Engineer: What is the target, and where does the binder sit on it?

Analyst: It is a HicB-like antitoxin domain-containing protein from Secundilactobacillus malefermentans, possibly just one domain of it. The site spans exposed strands, nearby loops and part of a helix. All structures here are modelled, and every effect on binding comes from a calculation rather than an experiment.

Engineer: The target sequence is: MQNDMVSYPAVLTPLENDHFLISFPDIPGAFATAPCLSDAFSLAVDTLGSALLDRPNLPLPSDPPKNQFGPDGSLTILISVDLTHVA

The starting antibody Fv, numbered sequentially along each chain, is: VH: EVQLVQSGAEVKKPGSSVKVSCKASGYTFTEYLMNWVRQAPGQGLEWMGEINPALDETFYAQKFQGRVTITADKSTSTAYMELSSLRSEDTAVYYCARIDLRYYPYKGLDYWGQGTTVTVSS VL: DIQMTQSPSSLSASVGDRVTITCRISENIRNALAWYQQKPGKAPKLLIYAADNLADGVPSRFSGSGSGTDFTLTISSLQPEDFATYYCQHKSGYTLTFGQGTKLEIK

Computed backbone of the complex, before any changes:
Amino acid sequence: MQNDMVSYPAVLTPLENDHFLISFPDIPGAFATAPCLSDAFSLAVDTLGSALLDRPNLPLPSDPPKNQFGPDGSLTILISVDLTHVA
Amino acid sequence: EVQLVQSGAEVKKPGSSVKVSCKASGYTFTEYLMNWVRQAPGQGLEWMGEINPALDETFYAQKFQGRVTITADKSTSTAYMELSSLRSEDTAVYYCARIDLRYYPYKGLDYWGQGTTVTVSS
Amino acid sequence: DIQMTQSPSSLSASVGDRVTITCRISENIRNALAWYQQKPGKAPKLLIYAADNLADGVPSRFSGSGSGTDFTLTISSLQPEDFATYYCQHKSGYTLTFGQGTKLEIK
């Protein structure tokens, strides 16, 4: 059992051409874009892991919203990463 | 072809404001961050701030907080930087430069505008 | 606040020389460092990203190395067109920080 699992909400915002912007409300400046939803999950994990390694202290994660769908068509999901395996 | 074309040189008096534009073409504007970097004569590069156009979300260097406003217009693929309360030490070349969000870790500032010279003369 | 210090501030070298420029950062940034070349009167050009990845169109004589707090840009055989100022840069969250620059003069 890993003691270094951390989880943060990620917001997937639809862009033109069915691309998605990935953002992390608790981690300012951590963004990525993916060409489809299936790629967005994998990229969100990589982005979160790398963004946390670029910081001296981990930000406090927010609770995900009860309704994961936003009025703008965004989707909020919880992304977990094992800090012992972040490259 | 990717291009970042900035507005022309400006001469300003102390206490006034300047607004520099950066028109992007050849790529999807909302898939990149836009950054503003300035360089005083004979000096190094100084980051001023960035905007994520997809979210209309801005971040400013602490030094410029309160004096700089960065905006973007998605319909024209144009970013703007406005600096107020100008002083002589604001004389510099101002650059826009983008960051590709399709790659993480980021590939740095991969394309730069040609620069806009702003001269603040008393 | 991240401090970035380049060494040396300036240097002169001959065509064909091997040149190294270092960048020291006050915090461990793993490999999140980029290098830029700027020729007089021109905008900077990205050379290296993520410490050791060569940007598109950059000659193979340029290379980057290092991790953590100490990073090096190397030009293996200096060419006349390499006269320029070189900057290292790190992005932490949304904040970008540049080193103070290293001016490379040829001859």

What does light G93L do in CDR-L3?

Analyst: It is predicted to be beneficial. Light Gly93 only grazes the target, whereas leucine lies against target Gly29, Ala30, Ala51 and Arg55. Those small glycine and alanine residues probably leave room for a side chain to fill. Heavy Tyr104 loses touch with target Thr47, but the mutant becomes the best design so far.

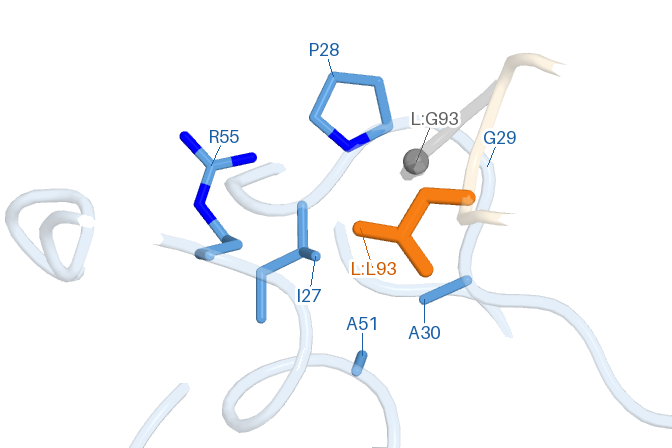
Light G93L near target Gly29, Ala30, Ala51 and Arg55, with the old side chain gray, the new one orange and target residues blue. Here and below, any dashes link polar atoms that lie close in one sampled model; the text goes by what most predictions agree on, which may be fewer bonds.

Engineer: And light R30N, in CDR-L1?

Analyst: That is a large predicted loss. Light Arg30 rests against target Leu53 and forms a salt bridge with target Asp54. With asparagine, the model cannot place the antibody reliably. A short, neutral side chain presumably lacks the reach and charge this spot needs, so arginine stays.

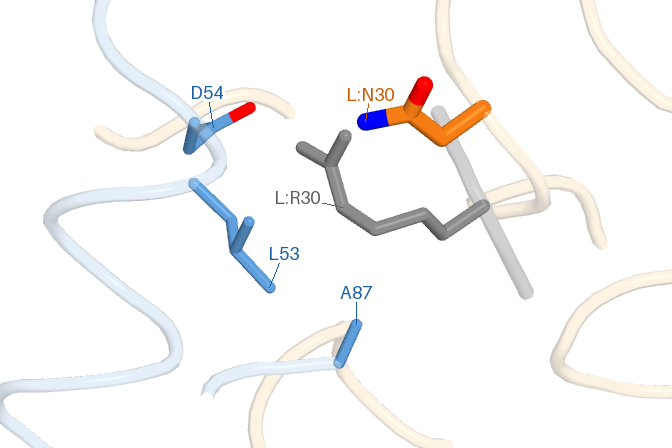
Light R30N near target Leu53, Asp54 and Ala87.

Engineer: What about heavy T28S/Y32H, both in CDR-H1?

Analyst: The pair scores above the best design so far and is carried forward. Serine weakens heavy Thr28's hydrogen bond to target Asn17 to a glancing contact, and neither tyrosine nor histidine at heavy 32 engages the target consistently. Nearby, heavy Glu31 gains contact with target Leu15 and a hydrogen bond to target Thr33. The loop may settle better, though this mutant alone cannot say which mutation is responsible.

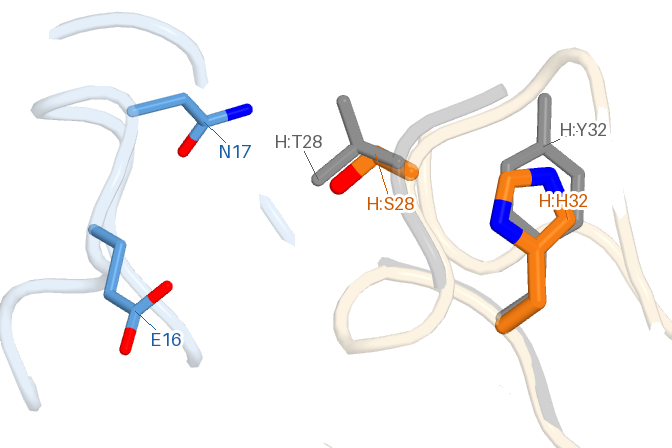
Heavy T28S/Y32H near target Glu16 and Asn17.

Engineer: How does heavy E31Y fare?

Analyst: Predicted affinity is lower, so glutamate stays. Tyrosine still covers target Leu15, His19 and Thr33, but trades the hydrogen bonds to target Asn17, His19 and Thr33 for one to the backbone of target Glu16. Heavy Leu101 also loses some of its hold on target Thr33. A carboxylate seems better suited to this cluster of polar groups.

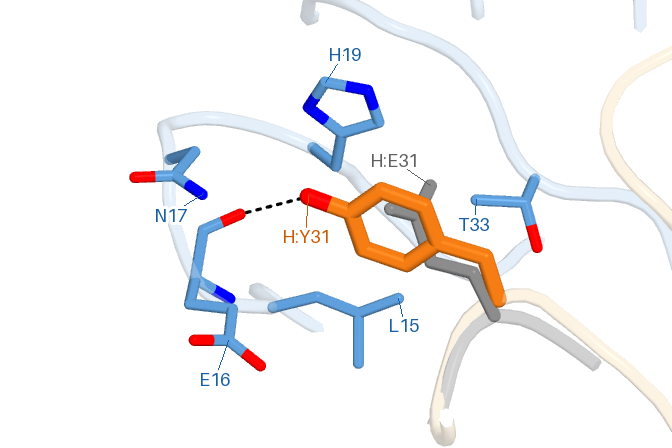
Heavy E31Y near target Leu15, Glu16, Asn17, His19 and Thr33.

Engineer: What happens with light L93I?

Analyst: It scores below the best design so far and is dropped. Isoleucine keeps target Ala51 and adds a backbone hydrogen bond to target Asp54, but gives up target Gly29 and Ala30. The two side chains are equally large, so shape and coverage of that target loop probably make the difference.

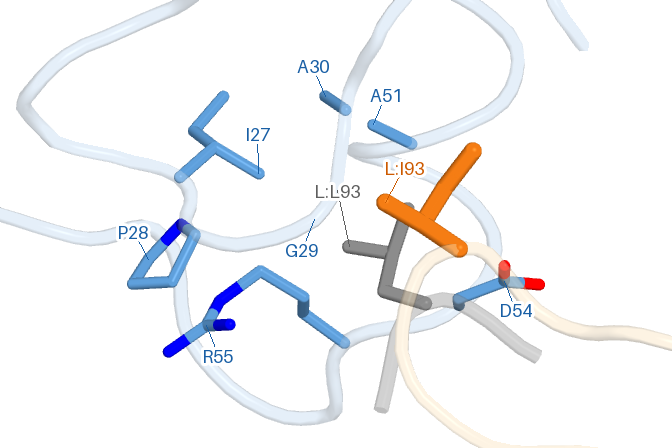
Light L93I near target Gly29, Ala30, Ala51 and Asp54.

Engineer: And heavy F59L, in CDR-H2?

Analyst: By the model, it is less likely to bind. The ring of heavy Phe59 spreads across target Pro28, Gly29 and Phe31, while leucine makes no lasting contact. Light Tyr94 picks up target Arg55, but light Arg30 loses its salt bridge and light Leu93 loses target Gly29. Leucine appears too small to span the patch, and phenylalanine is kept.

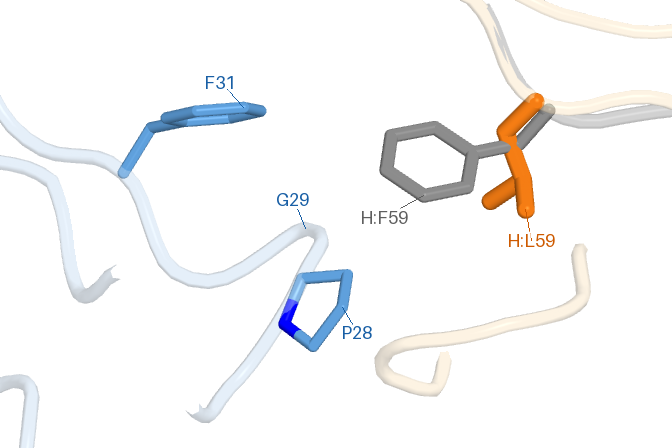
Heavy F59L near target Pro28, Gly29 and Phe31.

Engineer: What about heavy E57Q/light R30Q?

Analyst: The combination is predicted to be strongly deleterious and is discarded. No reliable binding arrangement emerges. Heavy Glu57 only brushes target Pro28 and Phe31, whereas light Arg30 supplies the salt bridge to target Asp54. Given R30N, losing the arginine is a plausible cause, but the effects of the two mutations cannot be separated.

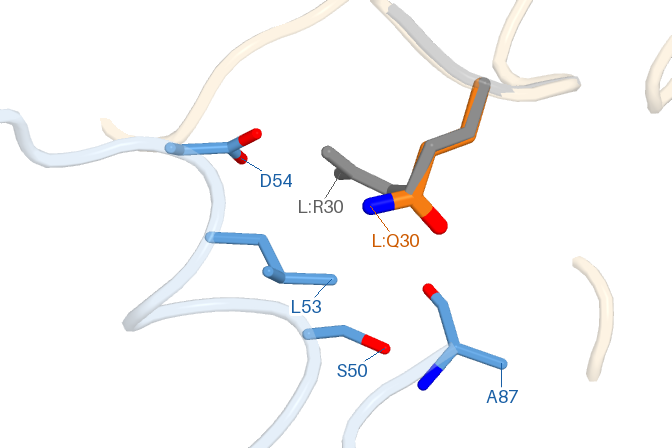
Light R30Q, laid onto the earlier design's pose, near target Ser50, Leu53, Asp54 and Ala87.

Engineer: What does heavy L101V do in CDR-H3?

Analyst: Predicted affinity is much lower. Valine preserves the backbone hydrogen bonds with target Thr33 but loses leucine's side-chain contacts with target Phe31, Ala32 and Thr33. Heavy Glu31 also lets go of target Leu15 and stops hydrogen bonding to target Asn17 and Thr33. Backbone pairing alone is apparently not enough, so leucine remains.

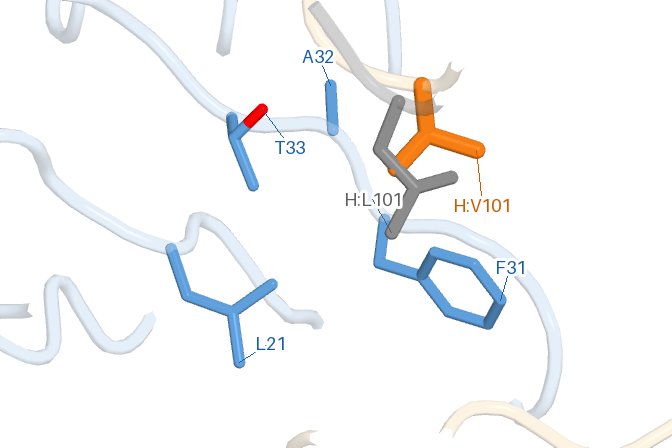
Heavy L101V near target Phe31, Ala32 and Thr33.

Engineer: How about heavy F59R?

Analyst: It gives a predicted loss and is set aside. Arginine touches target Pro28 and hydrogen bonds to its backbone, but leaves target Gly29 and Phe31. Light Leu93 again loses target Gly29. Together with F59L, this suggests that a broad aromatic face suits the patch.

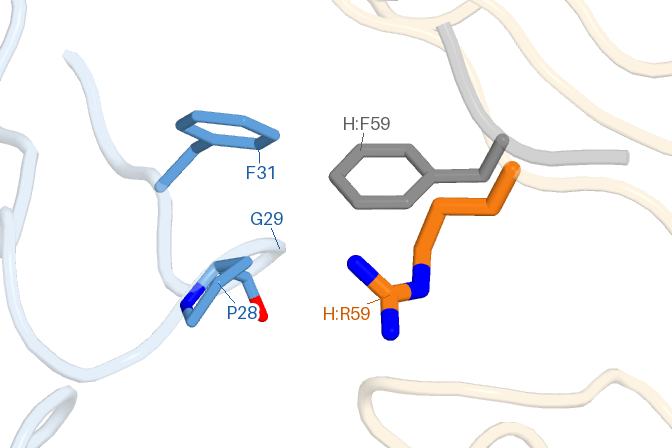
Heavy F59R near target Pro28, Gly29 and Phe31.

Engineer: And heavy S28T, which restores the starting residue?

Analyst: It is predicted to be neutral, so serine stays. Serine skims target Asn17, and threonine skims both that and target Glu16. Since the choice hardly matters, the earlier gain probably comes from heavy Y32H, presumably acting indirectly.

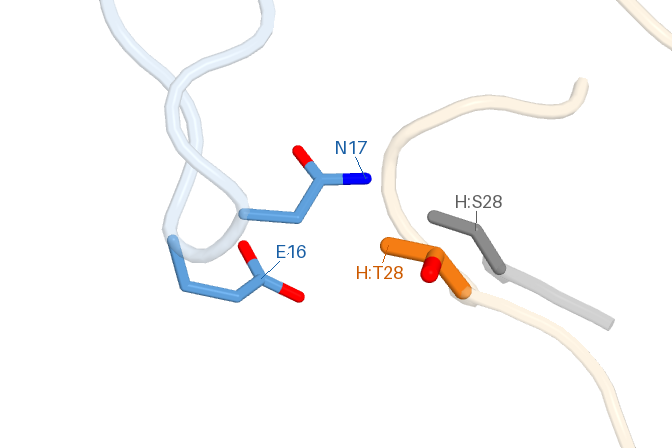
Heavy S28T near target Glu16 and Asn17.

Engineer: What about heavy L33F, in CDR-H1?

Analyst: The model makes it far less likely to bind, and leucine is retained. Heavy Leu33 sits against target Phe31, and with phenylalanine there is no dependable placement of the complex. Several antibody side chains already surround that target ring, so a bulkier one may not fit.

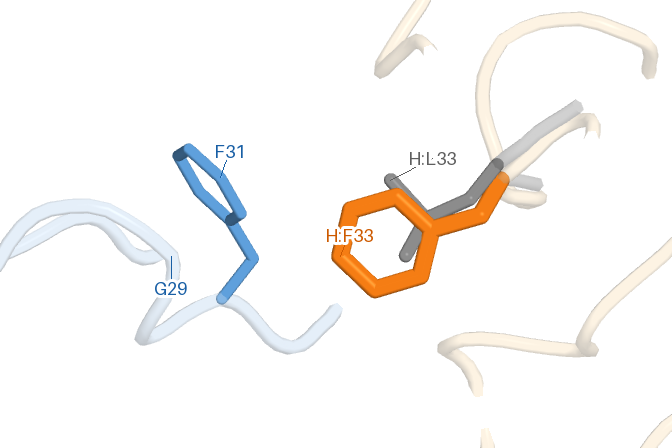
Heavy L33F near target Gly29 and Phe31.

Engineer: How does heavy N52G, in CDR-H2, compare?

Analyst: It scores far below the best design so far and is not kept. Heavy Asn52 lies against target Phe31, which glycine scarcely reaches. Heavy Pro53 gains contact with target Leu21 and Phe31, but heavy Leu33 loses target Phe31, heavy Leu55 loses target Leu21, and heavy Glu31 loses its bond to target Thr33. Asparagine may help organize the surrounding contacts.

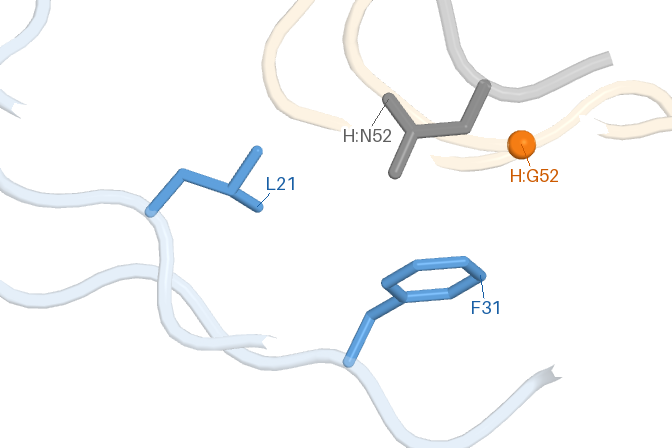
Heavy N52G near target Leu21 and Phe31.

Engineer: What does light L93T do?

Analyst: Predicted affinity is about the same, and leucine stays. Threonine covers the same target Gly29, Ala30 and Ala51. It branches next to the backbone just as isoleucine does, so branching alone cannot explain L93I. Covering all of this patch seems to count for more than being strongly hydrophobic.

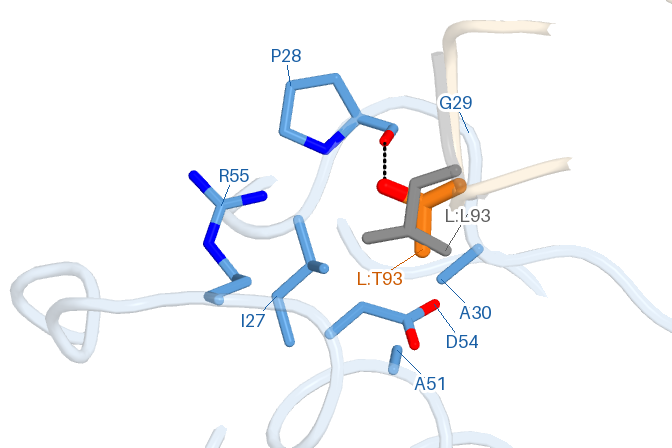
Light L93T near target Gly29, Ala30 and Ala51.

Engineer: And its neighbor, light S92D?

Analyst: There is no appreciable predicted change, so serine is kept. Neither residue holds a contact with the target, which probably explains why the added negative charge matters so little.

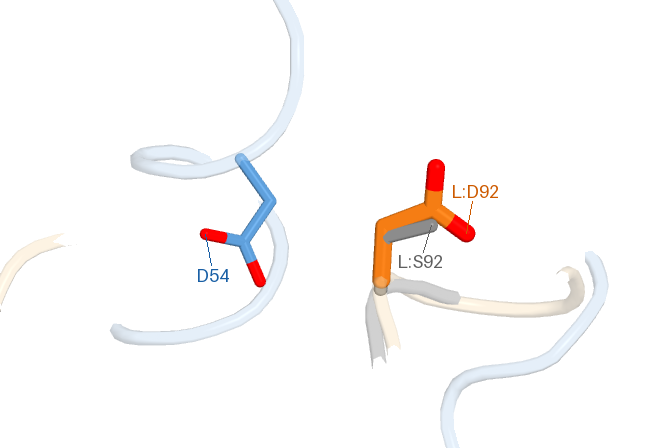
Light S92D with target Asp54.

Engineer: What about light Y94T, also in CDR-L3?

Analyst: It brings a predicted gain and becomes the best design so far. Tyrosine and threonine both rest against target Pro28, so the contacts do not explain the difference. The large ring is apparently unnecessary there.

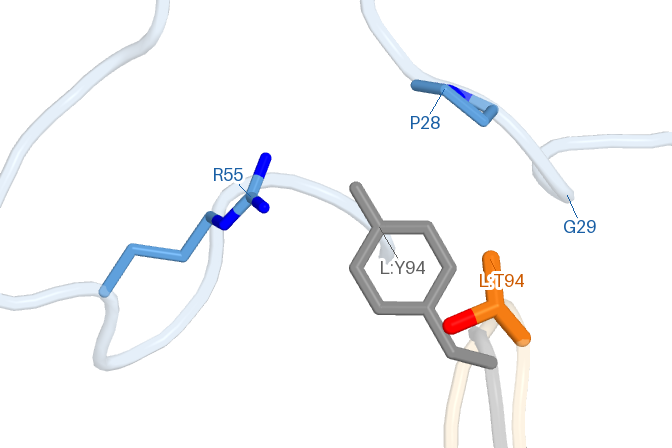
Light Y94T near target Pro28, Gly29 and Arg55.

Engineer: How does heavy L101D fare?

Analyst: It is predicted to be deleterious and is dropped. Aspartate keeps the backbone pairing with target Thr33 but, like valine, loses leucine's nonpolar contacts. Heavy Asn52 and Leu55 also come away from target Phe31. Heavy Arg102 and Tyr103 make new contacts along the target strand, which may partly compensate. Both substitutions point to a need for leucine's reach.

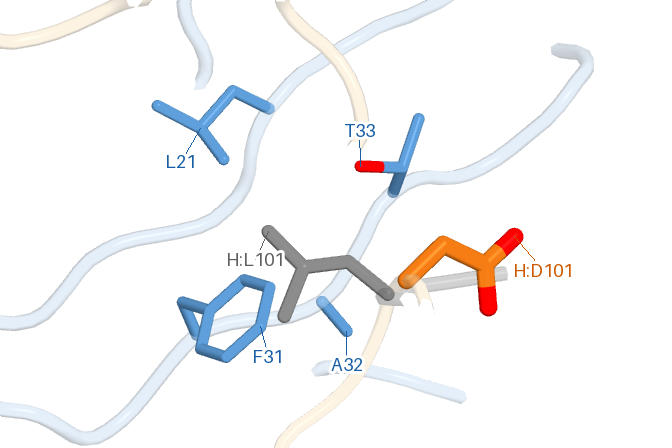
Heavy L101D near target Phe31, Ala32 and Thr33.

Engineer: And heavy N52I?

Analyst: By the model, this mutant is less likely to bind, so asparagine remains. Isoleucine keeps target Phe31 and even adds target Leu21, so the contacts do not account for the loss. With glycine also disfavored, asparagine's particular shape or polarity may support the loop.

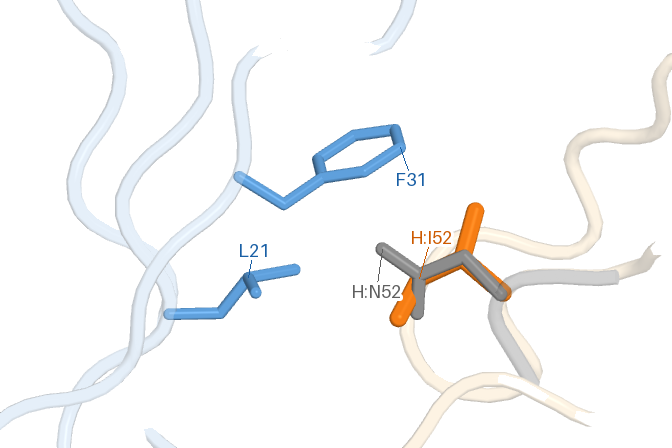
Heavy N52I near target Leu21 and Phe31.

Engineer: What does heavy Y104G do in CDR-H3?

Analyst: Predicted affinity is higher, and the mutation is carried forward. Heavy Tyr104 touches and hydrogen bonds to target Ser50, while glycine just grazes target Ala32 and Leu43. However, heavy Tyr103 now pairs its backbone with target Thr33, lies against target Pro35 and hydrogen bonds to target Asp39. Heavy Leu101 gives up part of its contact with target Thr33, and heavy Tyr106 loses a bond to the backbone of target Phe31. Glycine probably gives the loop the room or flexibility to make this exchange.

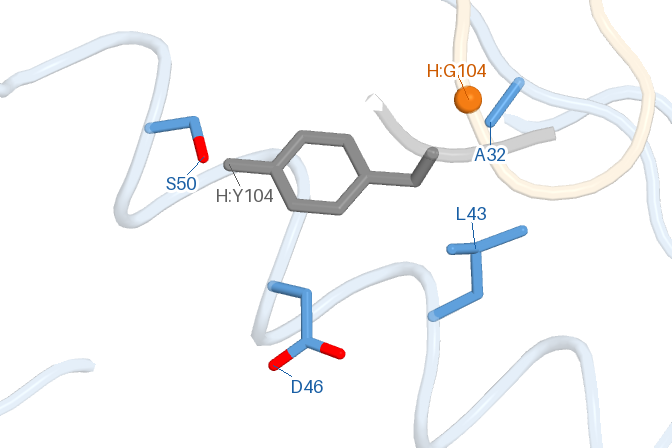
Heavy Y104G near target Ala32, Leu43, Asp46 and Ser50.

Engineer: Which design is best overall?

Analyst: The one combining heavy T28S/Y32H/Y104G with light G93L/Y94T. It scores far above the start, with a confidently modelled interface. Its sequence is: VH: EVQLVQSGAEVKKPGSSVKVSCKASGYSFTEHLMNWVRQAPGQGLEWMGEINPALDETFYAQKFQGRVTITADKSTSTAYMELSSLRSEDTAVYYCARIDLRYGPYKGLDYWGQGTTVTVSS VL: DIQMTQSPSSLSASVGDRVTITCRISENIRNALAWYQQKPGKAPKLLIYAADNLADGVPSRFSGSGSGTDFTLTISSLQPEDFATYYCQHKSLTTLTFGQGTKLEIK

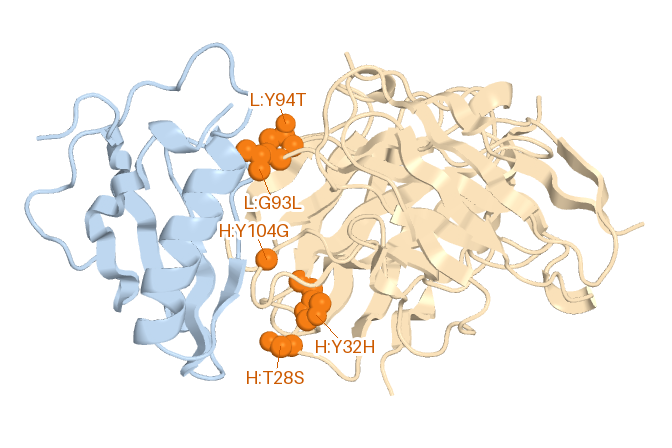
The whole final complex, with the target pale blue, the binder pale orange and side chains that differ from the start as orange spheres.

Engineer: So what does this target want from a binder?

Analyst: The predictions favor a close fit around target Phe31, made by heavy Leu33, Asn52, Leu55, Phe59 and Leu101. They favor backbone pairing with target Thr33, and glycine at heavy 104, which appears to let heavy Tyr103 reach target Pro35 and Asp39.

On one flank, they favor heavy Glu31 bonding to target Asn17, His19 and Thr33, with histidine beside it at heavy 32. On the other, they favor light Arg30 against target Asp54, leucine or threonine at light 93 over target Gly29, Ala30 and Ala51, and threonine at light 94 beside target Pro28. Heavy 28 and light 92 tolerate the small changes tried.

By the model, avoid replacing light Arg30 with a neutral amide, enlarging heavy Leu33, shortening heavy Leu101 or removing the ring at heavy 59. Tyrosine at heavy 31, glycine or isoleucine at heavy 52, and glycine or isoleucine at light 93 are also disfavored.